# Tuning a minibinder against a DUF4160 protein

The starting design is an 89-residue helical minibinder whose first two helices rest against a helix of the target, a DUF4160 domain-containing protein from Bacteroidota. All structures and binding outcomes described here are computed, not measured.

Target sequence: MFGMKFFFFSLEHTPIHIHVRNSEGTAKFNLLPEIKLIEAKGMKPKDLVLAEALIDERKEEIIAKWHEIHGK

Starting design: SEEEFAARMLRLGQRYIALGDFDPNVFFGLVTVLYRRVMREPPTTEEGRRLFLEALRVFRSYFEANRERFGPLPPEIARMIEELFARLQ

At the center, binder L12, L30 and V33 cover a nonpolar patch formed by target V49, L50, A53 and L54. Binder R8, R15 and R36 make salt bridges to target D56, E52 and E57, respectively. In the loop between the two helices, binder D21 and D23 pair with target K46.

Each mutant carries one binder mutation and is compared with the template, the best design so far.

## 1. M80R

Variant M80R, scored against the target, shows a predicted gain in affinity. Position 80 lies in helix 4, where neither methionine nor arginine keeps in touch with the target, so the contacts do not explain the gain. M80R joins the template.

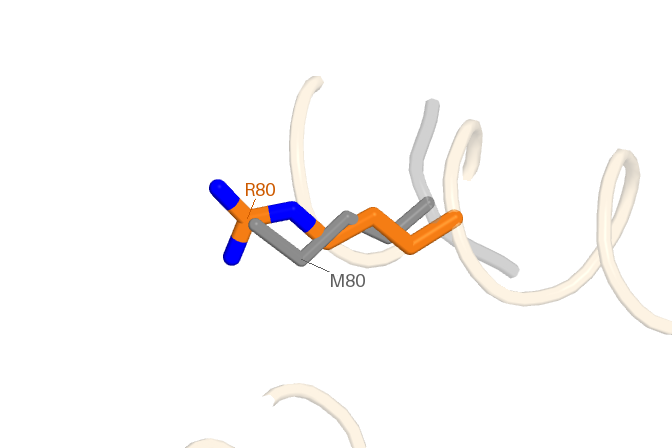
M80R, with no target residue close enough to draw; close-ups show the old side chain in gray, the new one in orange and target residues in blue. Each close-up shows one of several predicted models, with close polar atoms joined by dashes; the text follows the consensus of the predictions, so the two can differ.

## 2. V33M

Binding is evaluated for V33M, which is predicted to hurt it badly. In helix 2, valine sits against target A53, L54 and E57, whereas the methionine mutant cannot be reliably placed on the target. The longer side chain probably needs more room than the facing helices allow. Valine stays.

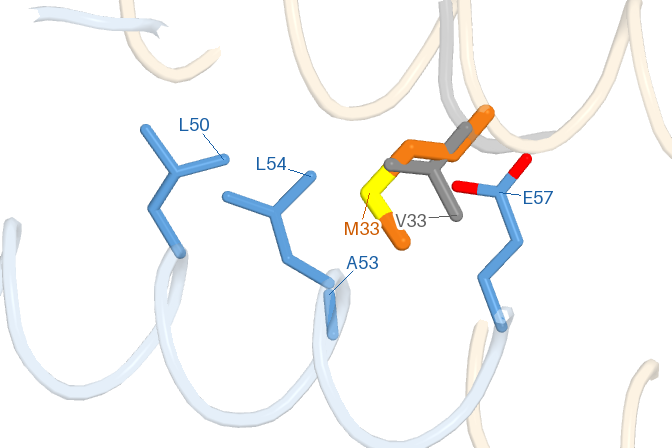
V33M with target L50, A53, L54 and E57.

## 3. L12M

The predicted effect of L12M on binding is strongly negative. Leucine in helix 1 spans target V49, E52 and A53, but methionine misses V49. Binder D21 and D23 also lose their salt bridges to target K46, although D21 gains a backbone hydrogen bond to it. Leucine's shape seems to matter beyond its hydrophobicity, and it is kept.

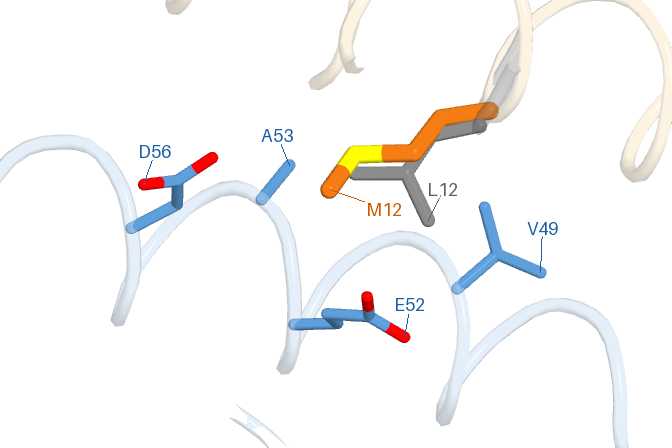
L12M with target V49, E52, A53 and D56.

## 4. D23E

Variant D23E brings a large loss in predicted affinity. The loop aspartate pairs with target K46, while the longer glutamate still touches K46 but pairs with target K44. Binder D21 loses its K46 salt bridge too, and new backbone hydrogen bonds linking binder Y16 and D21 to K46 apparently fail to compensate. Reach seems to count as well as charge, and the template keeps D23.

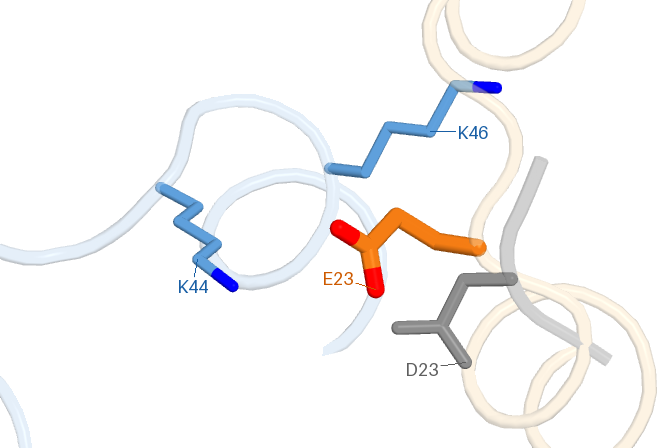
D23E with target K44 and K46.

## 5. R15E

Evaluated for binding, R15E is predicted to help. Arginine in helix 1 lies against target V49 and forms a salt bridge with target E52; glutamate only grazes V49, and binder Y16 loses touch with target K46.

However, binder R11 now bridges to E52, and binder R8 settles against target I35 and E52. Removing one arginine may let its neighbors serve this acidic site better. R15E is carried forward alongside M80R.

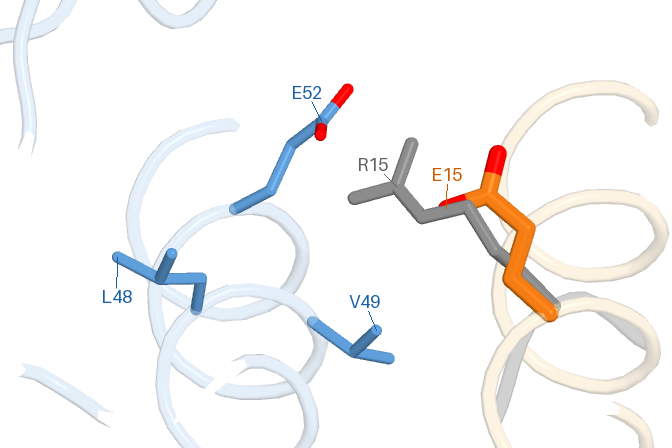
R15E with target L48, V49 and E52.

## 6. E41R

The effect of E41R on predicted binding is negative. This loop position makes no lasting contact with the target with either charge, so the interface offers no direct explanation. E41 remains.

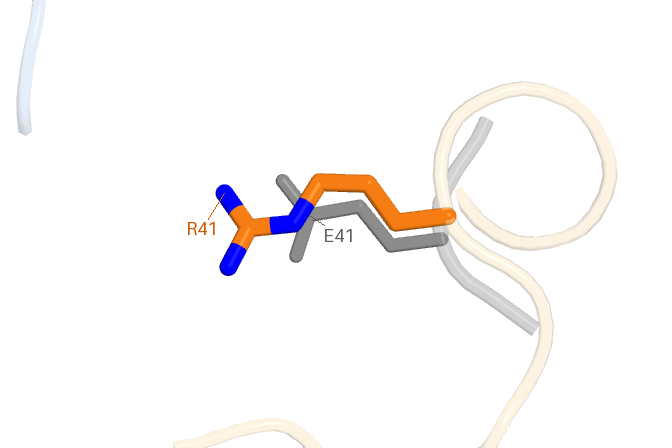
E41R, with no target residue near enough to be shown.

## 7. D21Y

Scored against the target, D21Y shows a steep drop in predicted affinity. Tyrosine in this loop still touches target K46 but cannot reproduce aspartate's salt bridge, and binder L19 loses contact with K46 as well. The lysine appears to need an opposite charge here more than a large surface. The mutation is discarded.

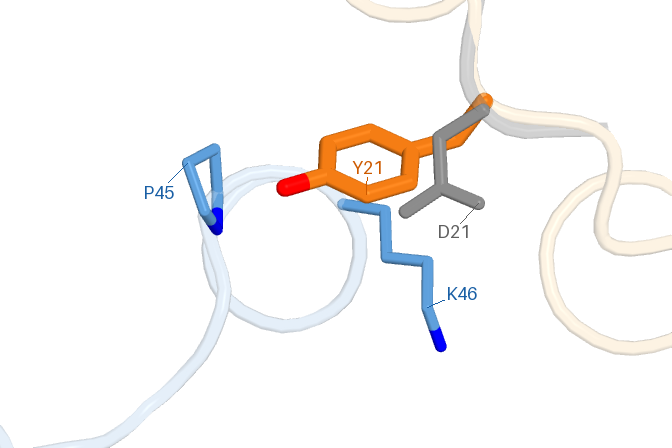
D21Y with target P45 and K46.

## 8. L12I

Binding is evaluated for L12I, which is expected to weaken it greatly. Like methionine, isoleucine keeps target E52 and A53 but misses V49. Binder R8 also lets go of target I35 and E52, while binder E15 comes close to the like charge of E52. Branching nearer the backbone probably spoils the fit that leucine provides, so L12 stays.

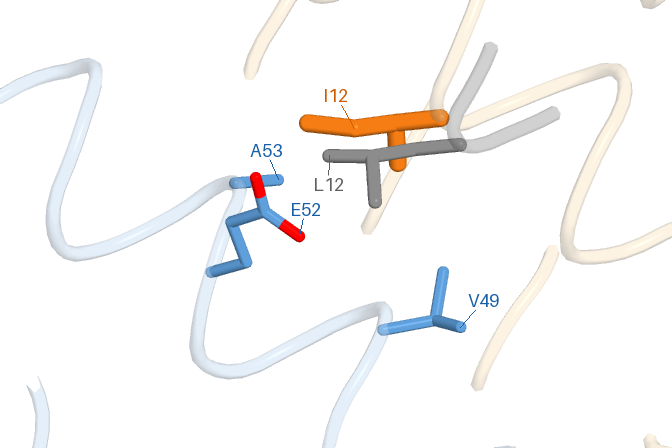
L12I with target V49, E52 and A53.

## 9. S61A

The predicted effect of S61A on binding is neutral. Neither serine nor alanine at this helix 3 position engages the target consistently, which fits the lack of change. The template retains serine.

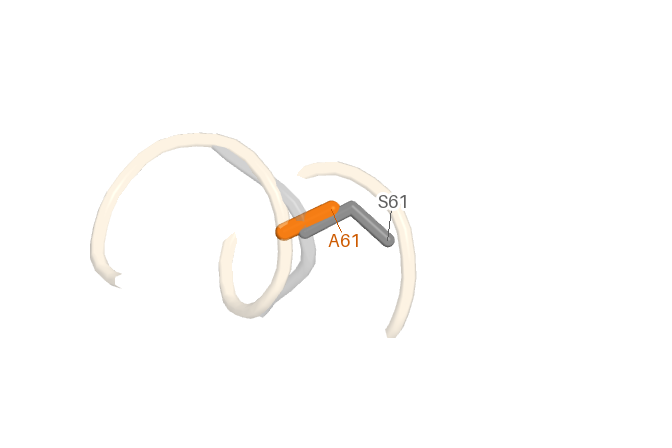
S61A, with no target residue within drawing range.

## 10. V33P

Variant V33P suffers a large predicted loss in affinity. Valine's contacts with target A53, L54 and E57 give way to an uncertain binding arrangement. Proline lacks the backbone amide hydrogen that a helix uses and may distort helix 2. Taken with V33M, this suggests a need for a compact side chain on a regular helix. V33 is retained.

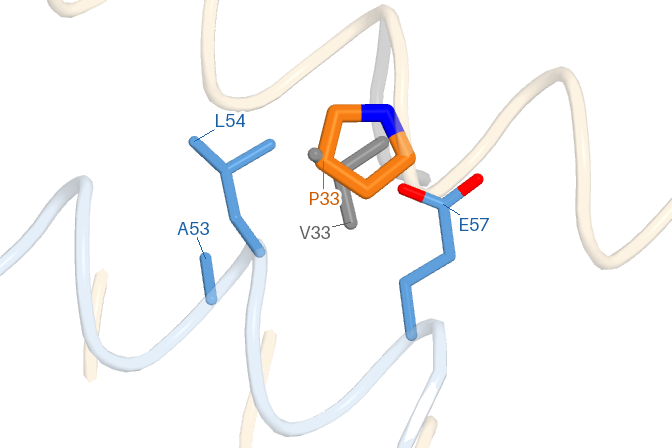
V33P with target A53, L54 and E57.

## 11. G29I

When binding is evaluated, G29I is predicted to do severe harm. Glycine in helix 2 only brushes target F2 and L50, and with isoleucine no dependable complex emerges. A lightly touching position need not be a cavity: having no side chain may be what lets this helix approach so closely. Glycine stays.

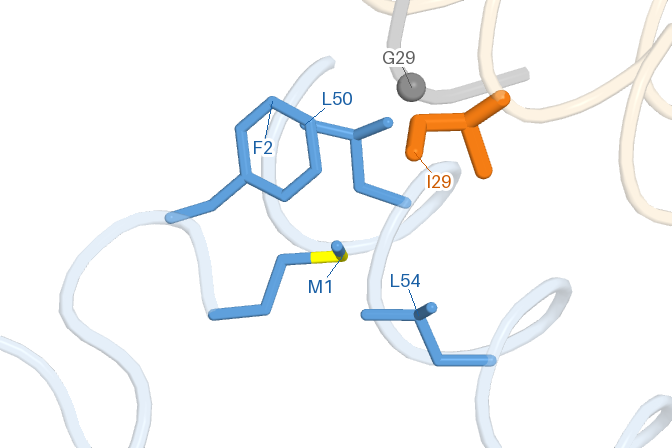
G29I with target M1, F2, L50 and L54.

## 12. V26W

The computed effect of V26W on binding is sharply negative. Valine, early in helix 2, rests against target K46, but the tryptophan mutant has no well-defined position on the target. Its bulky ring plausibly crowds the site where the binder's acidic loop meets that lysine. The template is unchanged.

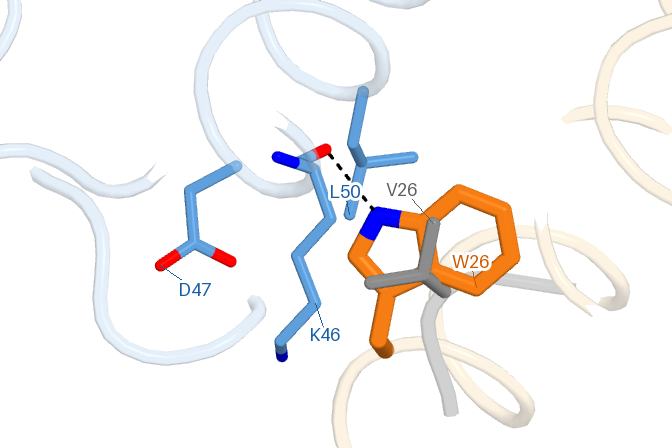
V26W with target K46, D47 and L50.

## 13. R36H

Variant R36H, scored against the target, loses much predicted affinity. Arginine in helix 2 forms a salt bridge with target E57, which the shorter, mostly neutral histidine reduces to a hydrogen bond. Binder R8 also fits less closely against target E52. A polar contact seems a poor substitute for the charge pair, and R36 is kept.

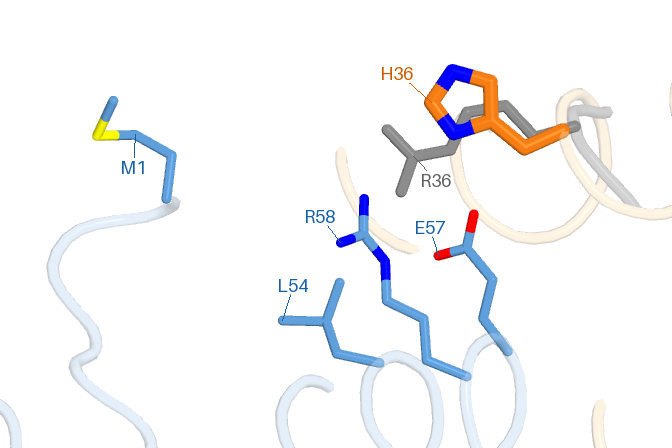
R36H with target M1, L54, E57 and R58.

## 14. R8Q

Binding is evaluated for R8Q, which is predicted to hurt it considerably. In the template, this helix 1 arginine lies against target I35 and bridges to both E52 and D56. Glutamine hydrogen-bonds to E52 and touches D56, but gives up I35 and the salt bridges. This acidic patch likely calls for a long, positive side chain, so R8 remains.

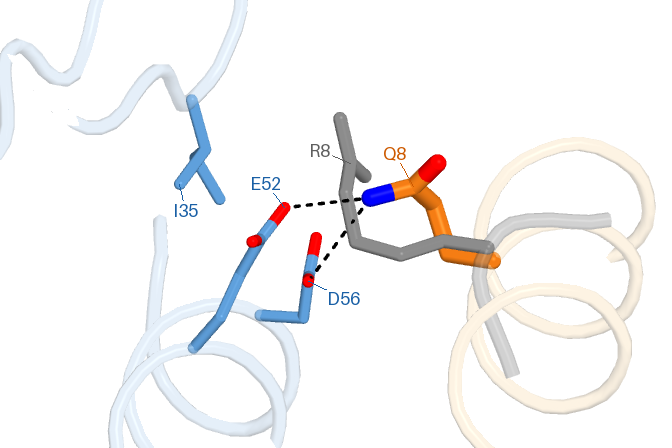
R8Q with target I35, E52 and D56.

## 15. R8L

The effect of R8L on modelled binding is heavily negative. Leucine can offer neither charge nor hydrogen bonds to target E52 and D56, and the mutant's placement is too uncertain to read contacts from. As with glutamine, losing arginine's charge and reach is the likely cause. The mutation is dropped.

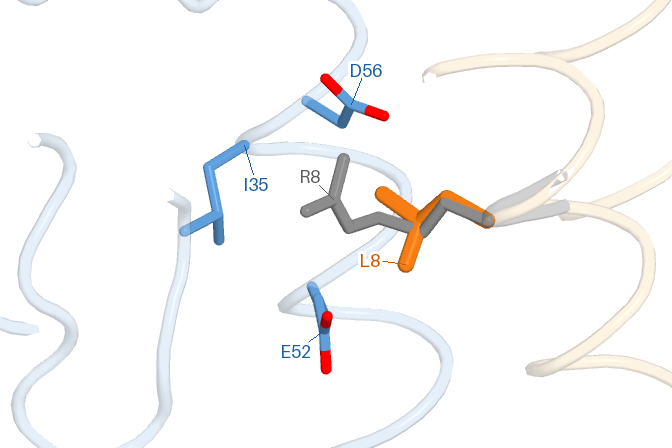
R8L laid onto the template's pose, with target I35, E52 and D56.

## 16. R36Y

Variant R36Y gives a large fall in predicted affinity. Tyrosine scarcely reaches target E57, and binder R8 loses target I35 and E52. Binder R40 takes over the E57 salt bridge and binder E15 meets target V49, but these gains appear insufficient. As with histidine, position 36 lacks a positive charge, and arginine stays.

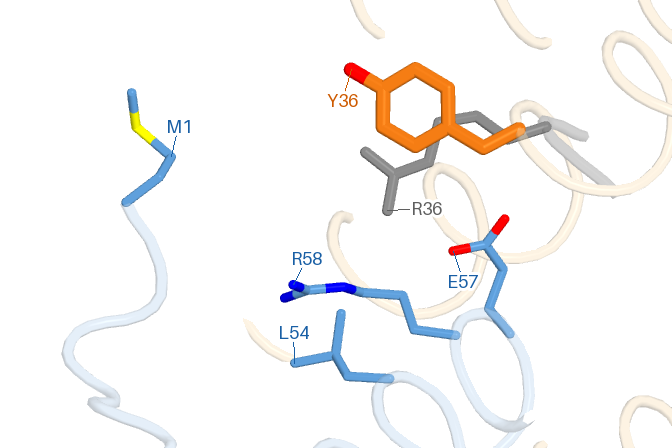
R36Y with target M1, L54, E57 and R58.

## 17. R36K

Evaluated for binding, R36K is predicted to hurt, though less than histidine or tyrosine. Lysine touches target E57 without forming the salt bridge, which again passes to binder R40. Keeping a flexible, positive side chain may soften the loss, but arginine's longer reach and broad guanidinium group seem better suited. The template keeps R36.

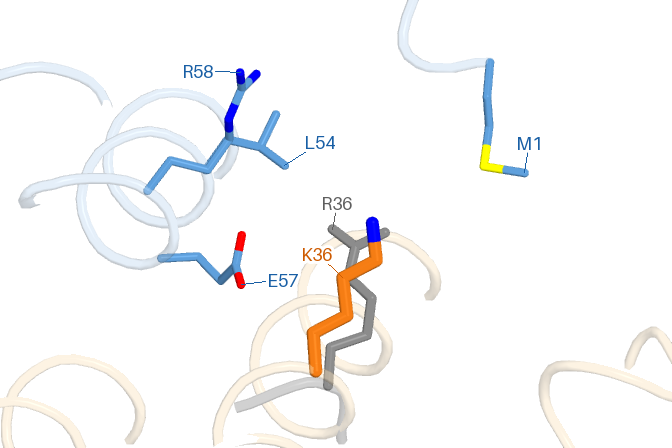
R36K with target M1, L54, E57 and R58.

## The final design and what the target wants

The best design carries M80R and R15E. It is predicted to bind better than the start, and its interface is modelled with confidence.

Final design: SEEEFAARMLRLGQEYIALGDFDPNVFFGLVTVLYRRVMREPPTTEEGRRLFLEALRVFRSYFEANRERFGPLPPEIARRIEELFARLQ

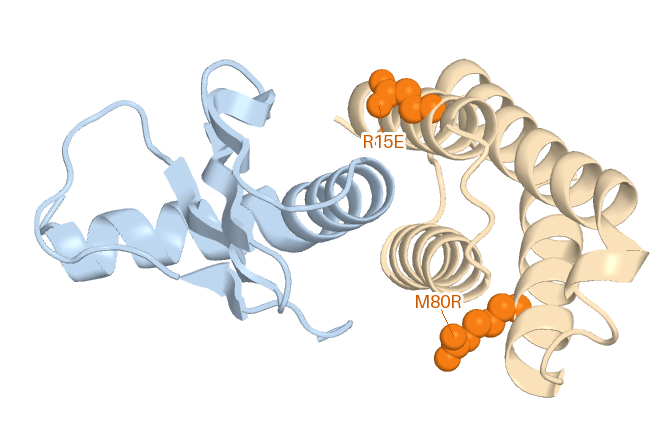
The final complex, with the target in pale blue, the binder in pale orange and the R15E and M80R side chains as orange spheres.

The predictions favor a closely fitted nonpolar center over target V49, L50, A53 and L54: leucine at binder position 12, valine at 33 and no side chain at 29, with the compact V26 beside target K46. Binder F5, L19 and L30 also line the interface, but are untested.

Around that center, they favor precisely placed charges. Target E52, D56 and E57 are served by arginines at binder positions 8, 11 and 36, with glutamate preferred over another arginine at 15. Target K46 is best matched by aspartates at binder positions 21 and 23. Away from the interface, arginine at 80 and glutamate at 41 are favored for reasons the contacts do not reveal.

The changes to avoid, according to these predictions, are added bulk or proline on the close-fitting face of helix 2, and loss of charge at binder positions 8, 21 or 36. Even conservative swaps such as L12I, D23E and R36K lower predicted affinity, suggesting that this target is as particular about shape and length as about chemistry.